The target is phosphoribosyl-ATP pyrophosphatase from a Planctomycetales bacterium.

Target sequence: MNESLQVLRRLANVIDQRYRQRPPDSYTTLLFNSGPENIVAKFSEEAAELVEAAREEKGPQGAGRAERVRDEAADVLFHLLVLLRDAQVPLDDVCQELVRREGQSGLTPPPPSDPS

Starting antibody Fv: VH: QVQLQQSDAELVKPGASVKISCKASGYTGIMLFLHWVKQKPEQGLEWIGYINLNTGRAKYNEKFKGKATLTADKSSSTAYMQLNSLTSEDSAVYFCKMIPSPYWGQGTTLTVSS VL: DIVMTQSQKFMSTSLGNRVSVTCKASQNVPTLLAWFQQKPGQSPKTLIYSVSRRASGVPDRFTGSGSGTDFTLTINNVQSEDLAEYFCQQETLDGLTFGGGTKLEIK

Modelled complex:
Amino acid sequence: MNESLQVLRRLANVIDQRYRQRPPDSYTTLLFNSGPENIVAKFSEEAAELVEAAREEKGPQGAGRAERVRDEAADVLFHLLVLLRDAQVPLDDVCQELVRREGQSGLTPPPPSDPS
Amino acid sequence: QVQLQQSDAELVKPGASVKISCKASGYTGIMLFLHWVKQKPEQGLEWIGYINLNTGRAKYNEKFKGKATLTADKSSSTAYMQLNSLTSEDSAVYFCKMIPSPYWGQGTTLTVSS
Amino acid sequence: DIVMTQSQKFMSTSLGNRVSVTCKASQNVPTLLAWFQQKPGQSPKTLIYSVSRRASGVPDRFTGSGSGTDFTLTINNVQSEDLAEYFCQQETLDGLTFGGGTKLEIK
């Protein structure tokens, strides 16, 4: 697959190693050691920061809006992967659920363009 | 191999402002947080706040809101702390500390004197 | 906010002895407790993290223990280079808090 999507798989693998090994100089270790309630709270905080960046209602306006949304989204993806690992949910399982929703298998024709 | 290099000592007058830098090198992790700590002789250590070098977002100890402003330059992996309206109470050694690194910066001594 | 208390401000001991530095937290801090050493005019040096894990390069004579709100740094076979101040530190996602320090003198 393309290189940019593979970074998510590599990151998930690194996070799994951090979960198992708990090296002392890793921020990921700090997250896992803080426990599930703090992992959830941190994800909520990062999600709110992304929402704020996307809204831009009270922030400065400039050439940096897209960059700020990109940077906050990267933090959200990272914290989502930590949350998934703590909950014992592999990234591949999440992806397979999305693949299942796309599925067109069976005896029926291709899905209608406008289902209800 | 992680190194935190802080700017040189400062001697300043009351009422002025100062900006202290901390440049991180040798760090390879994806998440980069840099904490600032104040140490006065015989008064111990105080946490000032941290900055996320990836996003530029800062969080402050309530005691230092209005006194300290944390900023960052992501391209140079450098954090900055500006201290405003200086008084003799701001005379201290200021350290940066990277989380999750076991290493501390070498310290920047600030002397506020008339 | 969590308050970290080191009730012993000053301790004196002899070479080869065993000494214990204590730290009490105002709330339960089971996994994010660290100890660091600071010598006069130097930067702090982390000795112990996660209550009991030694940082790389730290001699085996330094050990950390405790749980809940009560934590101890134990220095076995005290050496002359252990003349320093020792601090406990709580590290969270939301900040750092520090004990007041314990100065160790070696006679």
């Amino acid at each position: 697959m393309n290189e940019s999507l593979q970074v998510l798989r590599r990151l998930a693998n690194v996070i799994d190693q951090r979960y198992r090994q708990r090296p002392p100089d890793s921020y990921t270790t700090l997250l896992f050691n803080s426990g599930p309630e703090n992992i959830v709270a941190k994800f909520s905080e990062e999600a709110a920061e992304l929402v704020e960046a996307a809204r831009e209602e009270k922030g400065p306006q400039g050439a940096g809006r897209a960059e700020r949304v990109r940077d906050e989204a990267a933090d959200v993806l990272f914290h989502l992967l930590v949350l998934l690992r703590d909950a014992q949910v592999p990234l591949d399982d999440v992806c397979q659920e999305l693949v299942r929703r796309e599925g067109q298998s069976g005896l029926t024709p291709p899905p209608p363009s406008d289902p209800s | 191999q992680v190194q935190l290099q802080q700017s040189d000592a400062e001697l300043v007058k009351p009422g002025a402002s100062v900006k202290i830098s901390c440049k991180a090198s040798g760090y390879t992790g994806i998440m980069l947080f840099l904490h600032w700590v104040k140490q006065k002789p015989e008064q111990g250590l105080e946490w000032i706040g941290y900055i996320n070098l990836n996003t530029g977002r800062a969080k402050y100890n309530e005691k230092f809101k209005g006194k300290a402003t944390l900023t960052a330059d992501k391209s140079s992996s450098t954090a900055y702390m500006q201290l405003n309206s200086l008084t003799s109470e701001d005379s201290a050694v200021y350290f940066c500390k990277m989380i999750p690194s076991p290493y501390w910066g070498q310290g920047t001594t600030l002397t506020v004197s008339s | 906010d969590i308050v970290m208390t080191q009730s012993q401000k000053f301790m004196s001991t002899s070479l080869g002895n065993r000494v214990s530095v204590t730290c009490k937290a105002s709330q339960n801090v089971p996994t994010l407790l660290a100890w660091f050493q600071q010598k006069p005019g130097q930067s702090p040096k982390t000795l112990i993290y996660s209550v009991s894990r030694r940082a790389s390069g730290v001699p085996d004579r330094f050990t950390g223990s405790g749980s809940g709100t009560d934590f101890t740094l134990t220095i076995n076979n005290v050496q002359s280079e252990d003349l320093a101040e020792y601090f406990c530190q709580q590290e969270t996602l939301d900040g750092l808090t520090f004990g007041g320090g314990t100065k160790l003198e070696i006679k």

All structures and binding changes described here are computed predictions, not measurements.

Round 1 makes two substitutions, H:Thr55Leu and L:Tyr49Ser (H: and L: mark the sequentially numbered heavy and light chains; target residues have no prefix). H:Thr55, in CDR-H2, rests against Asp71 and Glu72, and the framework residue L:Tyr49 against Pro24. The resulting antibody is predicted to bind far more loosely than the starting design. It has no reliable bound orientation, and the blame cannot be divided between the two changes.

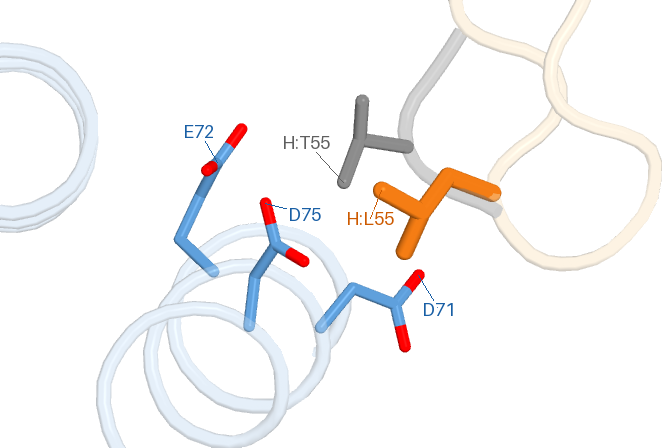
H:Thr55Leu near Asp71, Glu72 and Asp75, with the old side chain gray, the new one orange and target residues blue. In every panel, a dashed line is a polar contact in that particular model; the description keeps to bonds found in a majority of the models.

Round 2 pairs H:Asn54Thr with H:Arg57His in CDR-H2. The asparagine only grazes Asp71 and Asp75, whereas the arginine forms salt bridges with Glu52 and Glu72 and hydrogen-bonds to the Glu49 backbone. In this variant, predicted recognition is poorer than in the starting design. The complex cannot be placed with confidence, but a shorter, mostly neutral histidine probably suits these glutamates badly. H:Asn54Thr may also contribute.

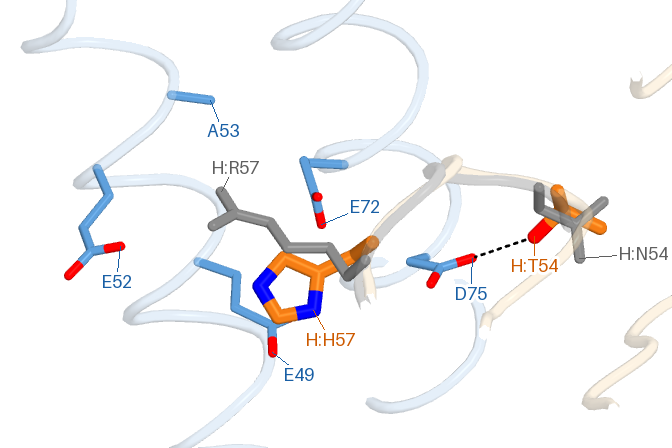
H:Arg57His and H:Asn54Thr, with Glu49, Glu52, Glu72 and Asp75.

Round 3 takes H:Thr55Leu alone, replacing the threonine against Asp71 and Glu72. The variant is predicted to perform far worse than the starting design. Again no dependable binding mode emerges, so leucine alone could account for round 1. It is probably too bulky and greasy for a spot between carboxylates.

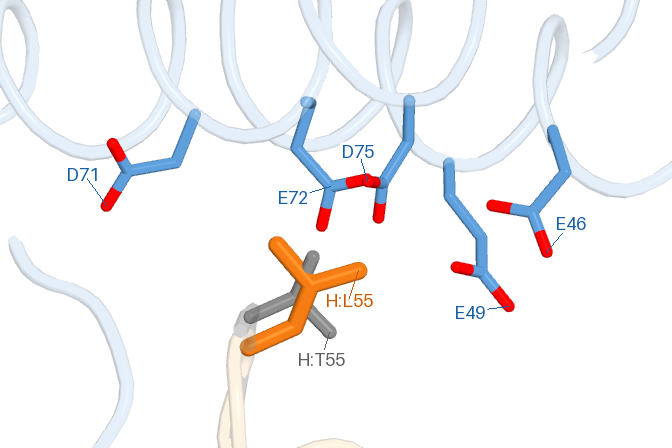
H:Thr55Leu among Glu46, Glu49, Asp71, Glu72 and Asp75.

Round 4 evaluates L:Leu32Asn in CDR-L1, where the leucine touches Leu30 and Asn33. The result is a tighter predicted binder, which becomes the best design so far. The asparagine keeps only the Leu30 contact, so the contacts do not explain the gain; perhaps a polar group is more comfortable beside Asn33.

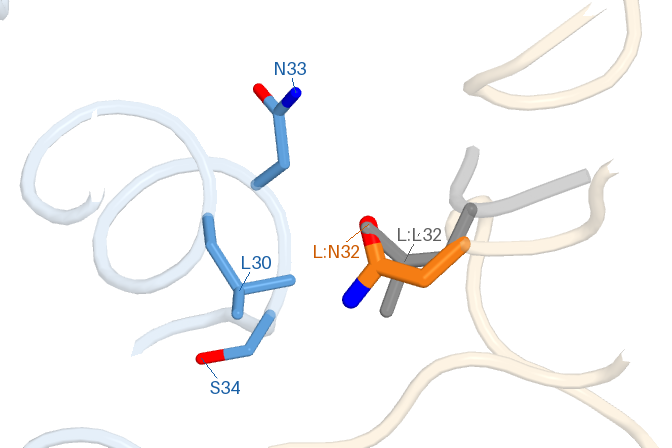
L:Leu32Asn beside Leu30, Asn33 and Ser34.

Round 5 brings H:Phe33Tyr to CDR-H1, where the ring lies against Tyr27. Modelled recognition is about equal to that of the best design so far, and the substitution is not kept. Tyrosine preserves the packing and adds a hydrogen bond to Glu46, which may only repay the cost of stripping water from both partners.

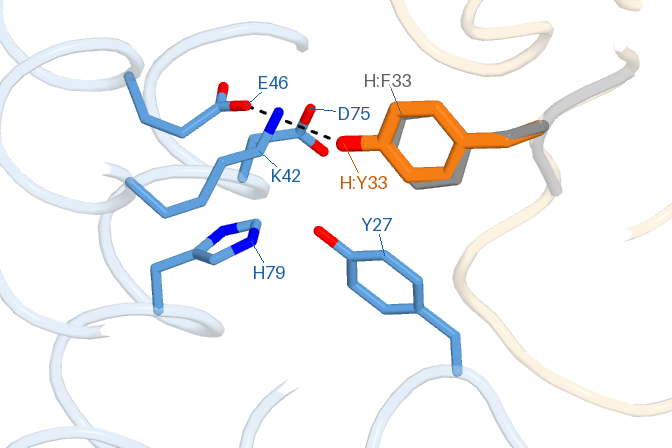
H:Phe33Tyr with Tyr27, Lys42 and Glu46.

Round 6 combines H:Tyr103His in CDR-H3 with L:Leu93Ile in CDR-L3. The tyrosine has no lasting contact, while the leucine nestles among Tyr27, Leu30, Leu31 and Asn38. The variant is predicted to perform on par with the best design so far and is set aside. Histidine hydrogen-bonds to Asp25, and isoleucine trades Tyr27 and Asn38 for Lys42. A gain and a loss may cancel, or neither may matter much.

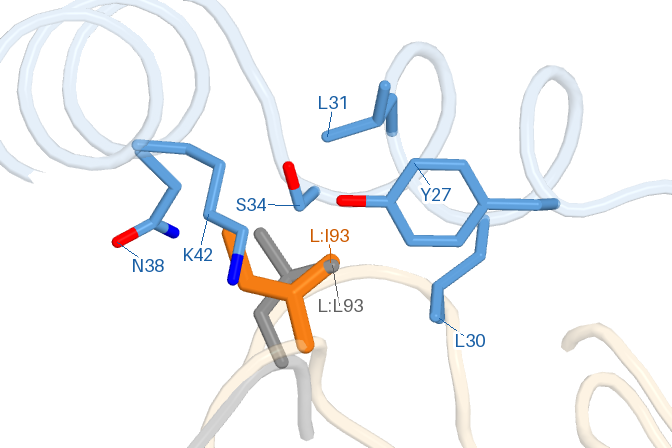
L:Leu93Ile among Tyr27, Leu30, Leu31, Asn38 and Lys42.

Round 7 tries H:Asn52Ser in CDR-H2 and H:Pro100Asp in CDR-H3. The asparagine hydrogen-bonds to Asp75, and the proline touches Ser26 and Leu30. The pair gives a looser predicted binder than the best design so far. Aspartate finds hydrogen bonds to the Asp25 and Leu30 backbones, but serine loses Asp75, and H:Arg57 loses its bonds to Glu49 and Glu52. The weakened CDR-H2 network plausibly outweighs the gains, though neither substitution is isolated.

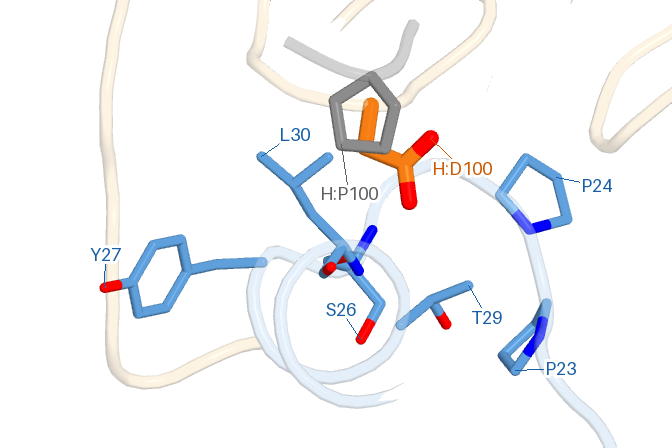
H:Pro100Asp near Ser26, Tyr27 and Leu30.

Round 8 introduces H:Phe33Gly and L:Asn32Lys, at residues touching Tyr27 and Leu30 respectively. Computed recognition is far poorer than in the best design so far. There is no trustworthy complex to inspect. Deleting the ring probably leaves a hole beside Tyr27, and lysine may push a charge against Leu30; either could be responsible.

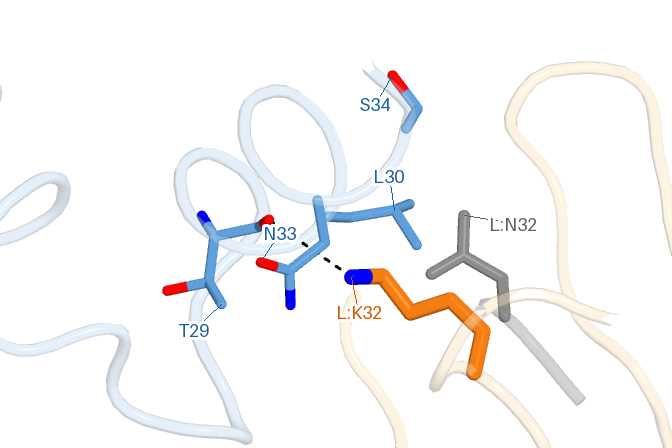
L:Asn32Lys with Thr29, Leu30, Asn33 and Ser34.

Round 9 makes L:Pro30Asn in CDR-L1, where the proline has no consistent target partner. In the model, the variant performs on par with the best design so far, so proline stays. Asparagine hydrogen-bonds to the Ser34 backbone, while L:Thr31 bonds to Asn33 and L:Asn32 to the Leu30 backbone. Water probably satisfies these groups about as well.

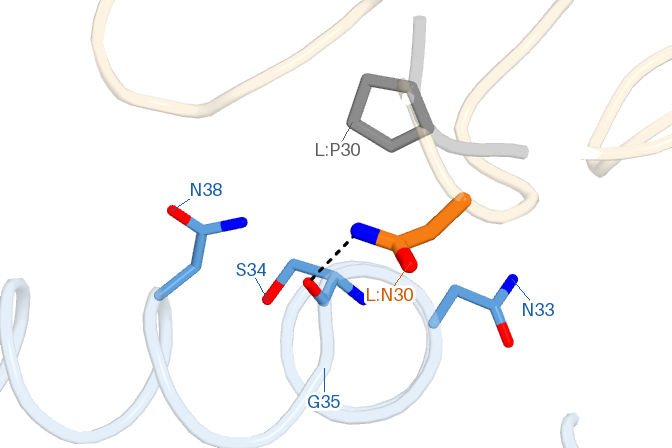
L:Pro30Asn near Asn33, Ser34, Gly35 and Asn38.

Round 10 examines L:Ser50Arg in CDR-L2, where the serine just brushes Asn33. This antibody is expected to bind more loosely than the best design so far. The new arginine lies along Arg22 and Pro24 and hydrogen-bonds to the Arg22 backbone, but L:Arg53 loses its own bond there. It seems merely to displace a neighbour while crowding positive charges together.

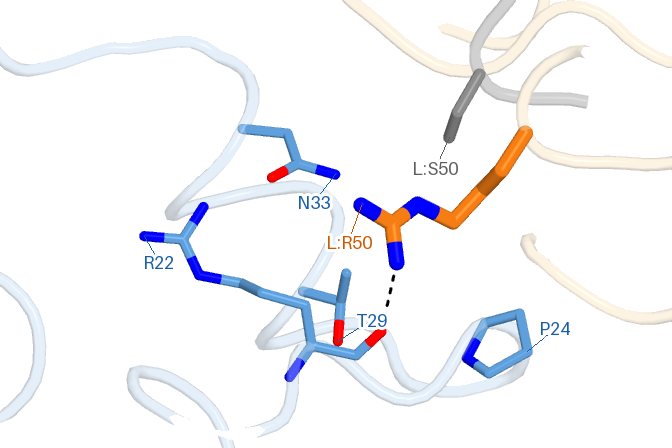
L:Ser50Arg with Arg22, Pro24, Thr29 and Asn33.

Round 11 applies H:Pro100Tyr to the CDR-H3 proline lying against Ser26 and Leu30. Predicted recognition improves over the best design so far, and the substitution is carried forward with L:Leu32Asn. Tyrosine covers Pro24, Thr29 and Leu30, hydrogen-bonds to Asn33 and pairs its backbone with that of Ser26. H:Ile99 now reaches Tyr27, L:Glu91 reaches Leu30, and L:Asp94 no longer sits close to the like-charged Glu45. A large ring with a polar tip likely fills space that proline left open.

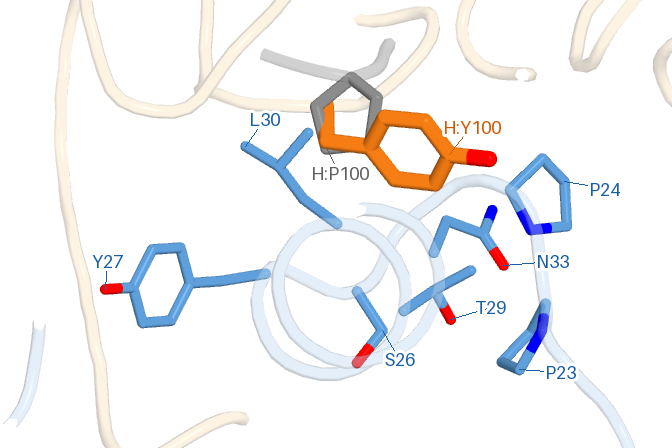
H:Pro100Tyr among Pro24, Ser26, Thr29, Leu30 and Asn33.

Round 12 revisits L:Pro30Asn on this new background, where the proline still lacks a stable contact. Its computed performance is on par with the best design so far, and it is dropped. This time asparagine bonds to the Asn33 backbone, and the shifting partner suggests an opportunistic contact of little value.

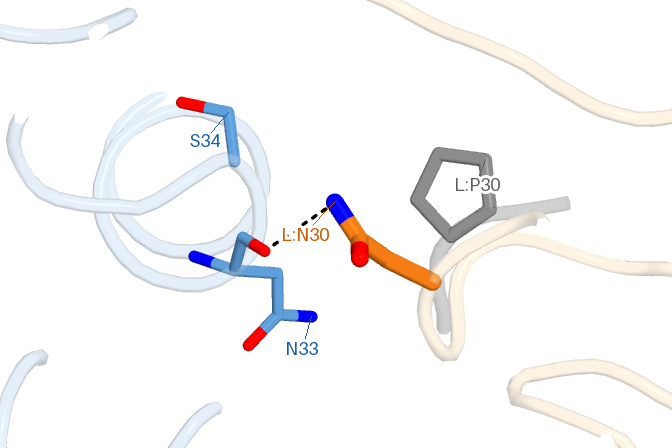
L:Pro30Asn beside Asn33 and Ser34.

Round 13 tests L:Thr31Gly, removing a CDR-L1 side chain that only skims Asn33. The antibody is predicted to bind about as tightly as the best design so far, which stands. Glycine makes no persistent contact, and elsewhere H:Thr55 picks up Asp75. The light-chain threonine appears dispensable.

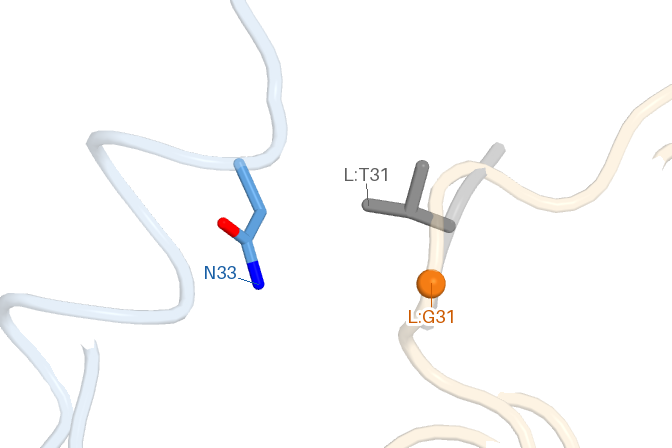
L:Thr31Gly next to Asn33.

Round 14 makes L:Tyr49Lys, replacing the framework ring that leans on Pro24. Modelled recognition is poorer than in the best design so far. Lysine gains a salt bridge with Asp25 but abandons Pro24. Aromatic rings stack well on proline, and that packing is probably worth more here than a flexible ion pair.

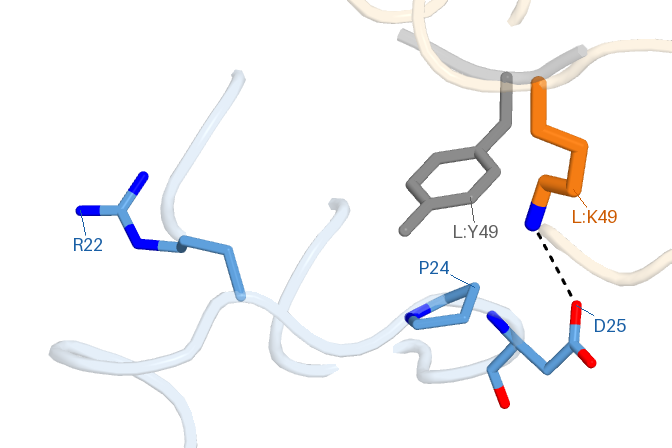
L:Tyr49Lys with Arg22, Pro24 and Asp25.

Round 15 couples H:Thr55Pro, at the contact with Asp71 and Glu72, to L:Tyr49Phe, at the contact with Pro24. The variant is predicted to perform worse than the best design so far. Phenylalanine retains Pro24, but proline hardly reaches the acidic residues. H:Arg57 exchanges its bonds to Glu49 and Glu52 for a salt bridge with Glu46, and H:Ile30 loses Phe78. A disturbed CDR-H2 is the likelier cause, although the pair leaves this unproven.

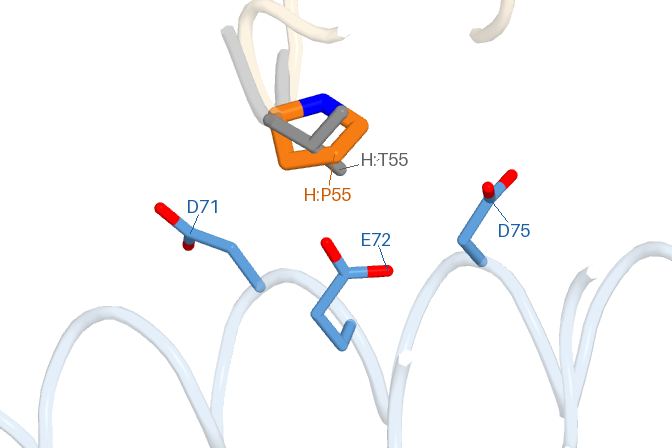
H:Thr55Pro near Asp71, Glu72 and Asp75.

Round 16 joins H:Met31Leu in CDR-H1 with L:Thr92Val in CDR-L3. The methionine contacts Tyr27 and Phe78, and the threonine lightly touches Leu30. The outcome is a looser predicted binder than the best design so far. Both replacements keep those partners, and H:Tyr100 gains a backbone bond to Asp25, but H:Ile30 loses Phe78 and L:Asp94 again approaches Glu45. Branched leucine may fit less well than flexible methionine, though valine cannot be excluded.

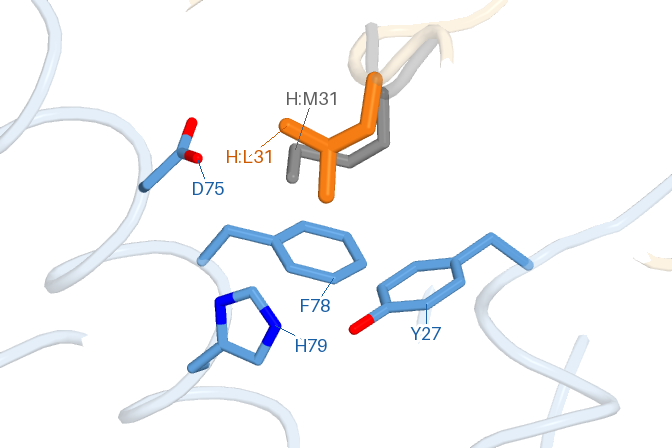
H:Met31Leu among Tyr27, Asp75, Phe78 and His79.

Round 17 combines H:Pro102Arg in CDR-H3 with L:Thr31Gly. The proline rests on Asp25, and the threonine grazes Asn33. Predicted recognition improves over the best design so far, and both substitutions are kept. Arginine holds Asp25 through packing, a salt bridge and a backbone hydrogen bond, while H:Tyr100 gives up Pro24 and pairs its backbone with Asp25. Glycine has no lasting contact and was neutral alone in round 13, so the arginine's complementary charge probably drives the gain.

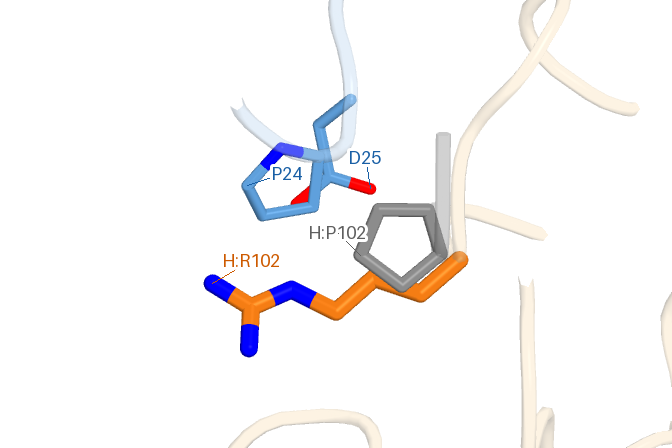
H:Pro102Arg beside Pro24 and Asp25.

The overall best design carries H:Pro100Tyr, H:Pro102Arg, L:Thr31Gly and L:Leu32Asn. It is predicted to bind far better than the start, with a confidently modelled interface.

Final sequence: VH: QVQLQQSDAELVKPGASVKISCKASGYTGIMLFLHWVKQKPEQGLEWIGYINLNTGRAKYNEKFKGKATLTADKSSSTAYMQLNSLTSEDSAVYFCKMIYSRYWGQGTTLTVSS VL: DIVMTQSQKFMSTSLGNRVSVTCKASQNVPGNLAWFQQKPGQSPKTLIYSVSRRASGVPDRFTGSGSGTDFTLTINNVQSEDLAEYFCQQETLDGLTFGGGTKLEIK

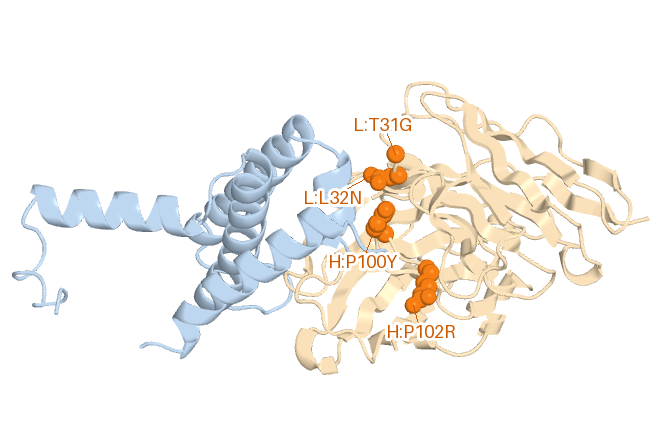
The final complex, with the target pale blue, the binder pale orange and side chains that differ from the start as orange spheres.

The predictions favor a binder that covers the target from Pro24 to Asn33 while holding its acidic helices. For the first surface, they favor a large aromatic with a polar tip at H:100, a positive side chain at H:102 facing Asp25, and a small neutral amide at L:32. They also support retaining the rings at H:33 and L:49, against Tyr27 and Pro24, and the hydrophobic packing of H:Ile30, H:Met31 and L:Leu93 around Phe78, Tyr27 and Leu30. On the acidic helices, they favor the original polar CDR-H2, with H:Asn52 on Asp75, compact H:Thr55 against Asp71 and Glu72, and H:Arg57 bridging Glu52 and Glu72.

They disfavor hydrophobic bulk at H:55, another arginine beside Arg22, and trading the ring on Pro24 for a charge. Extra hydrogen bonds from L:30 or H:33 bring no clear predicted benefit, so a new contact is best weighed against the water or packing it displaces.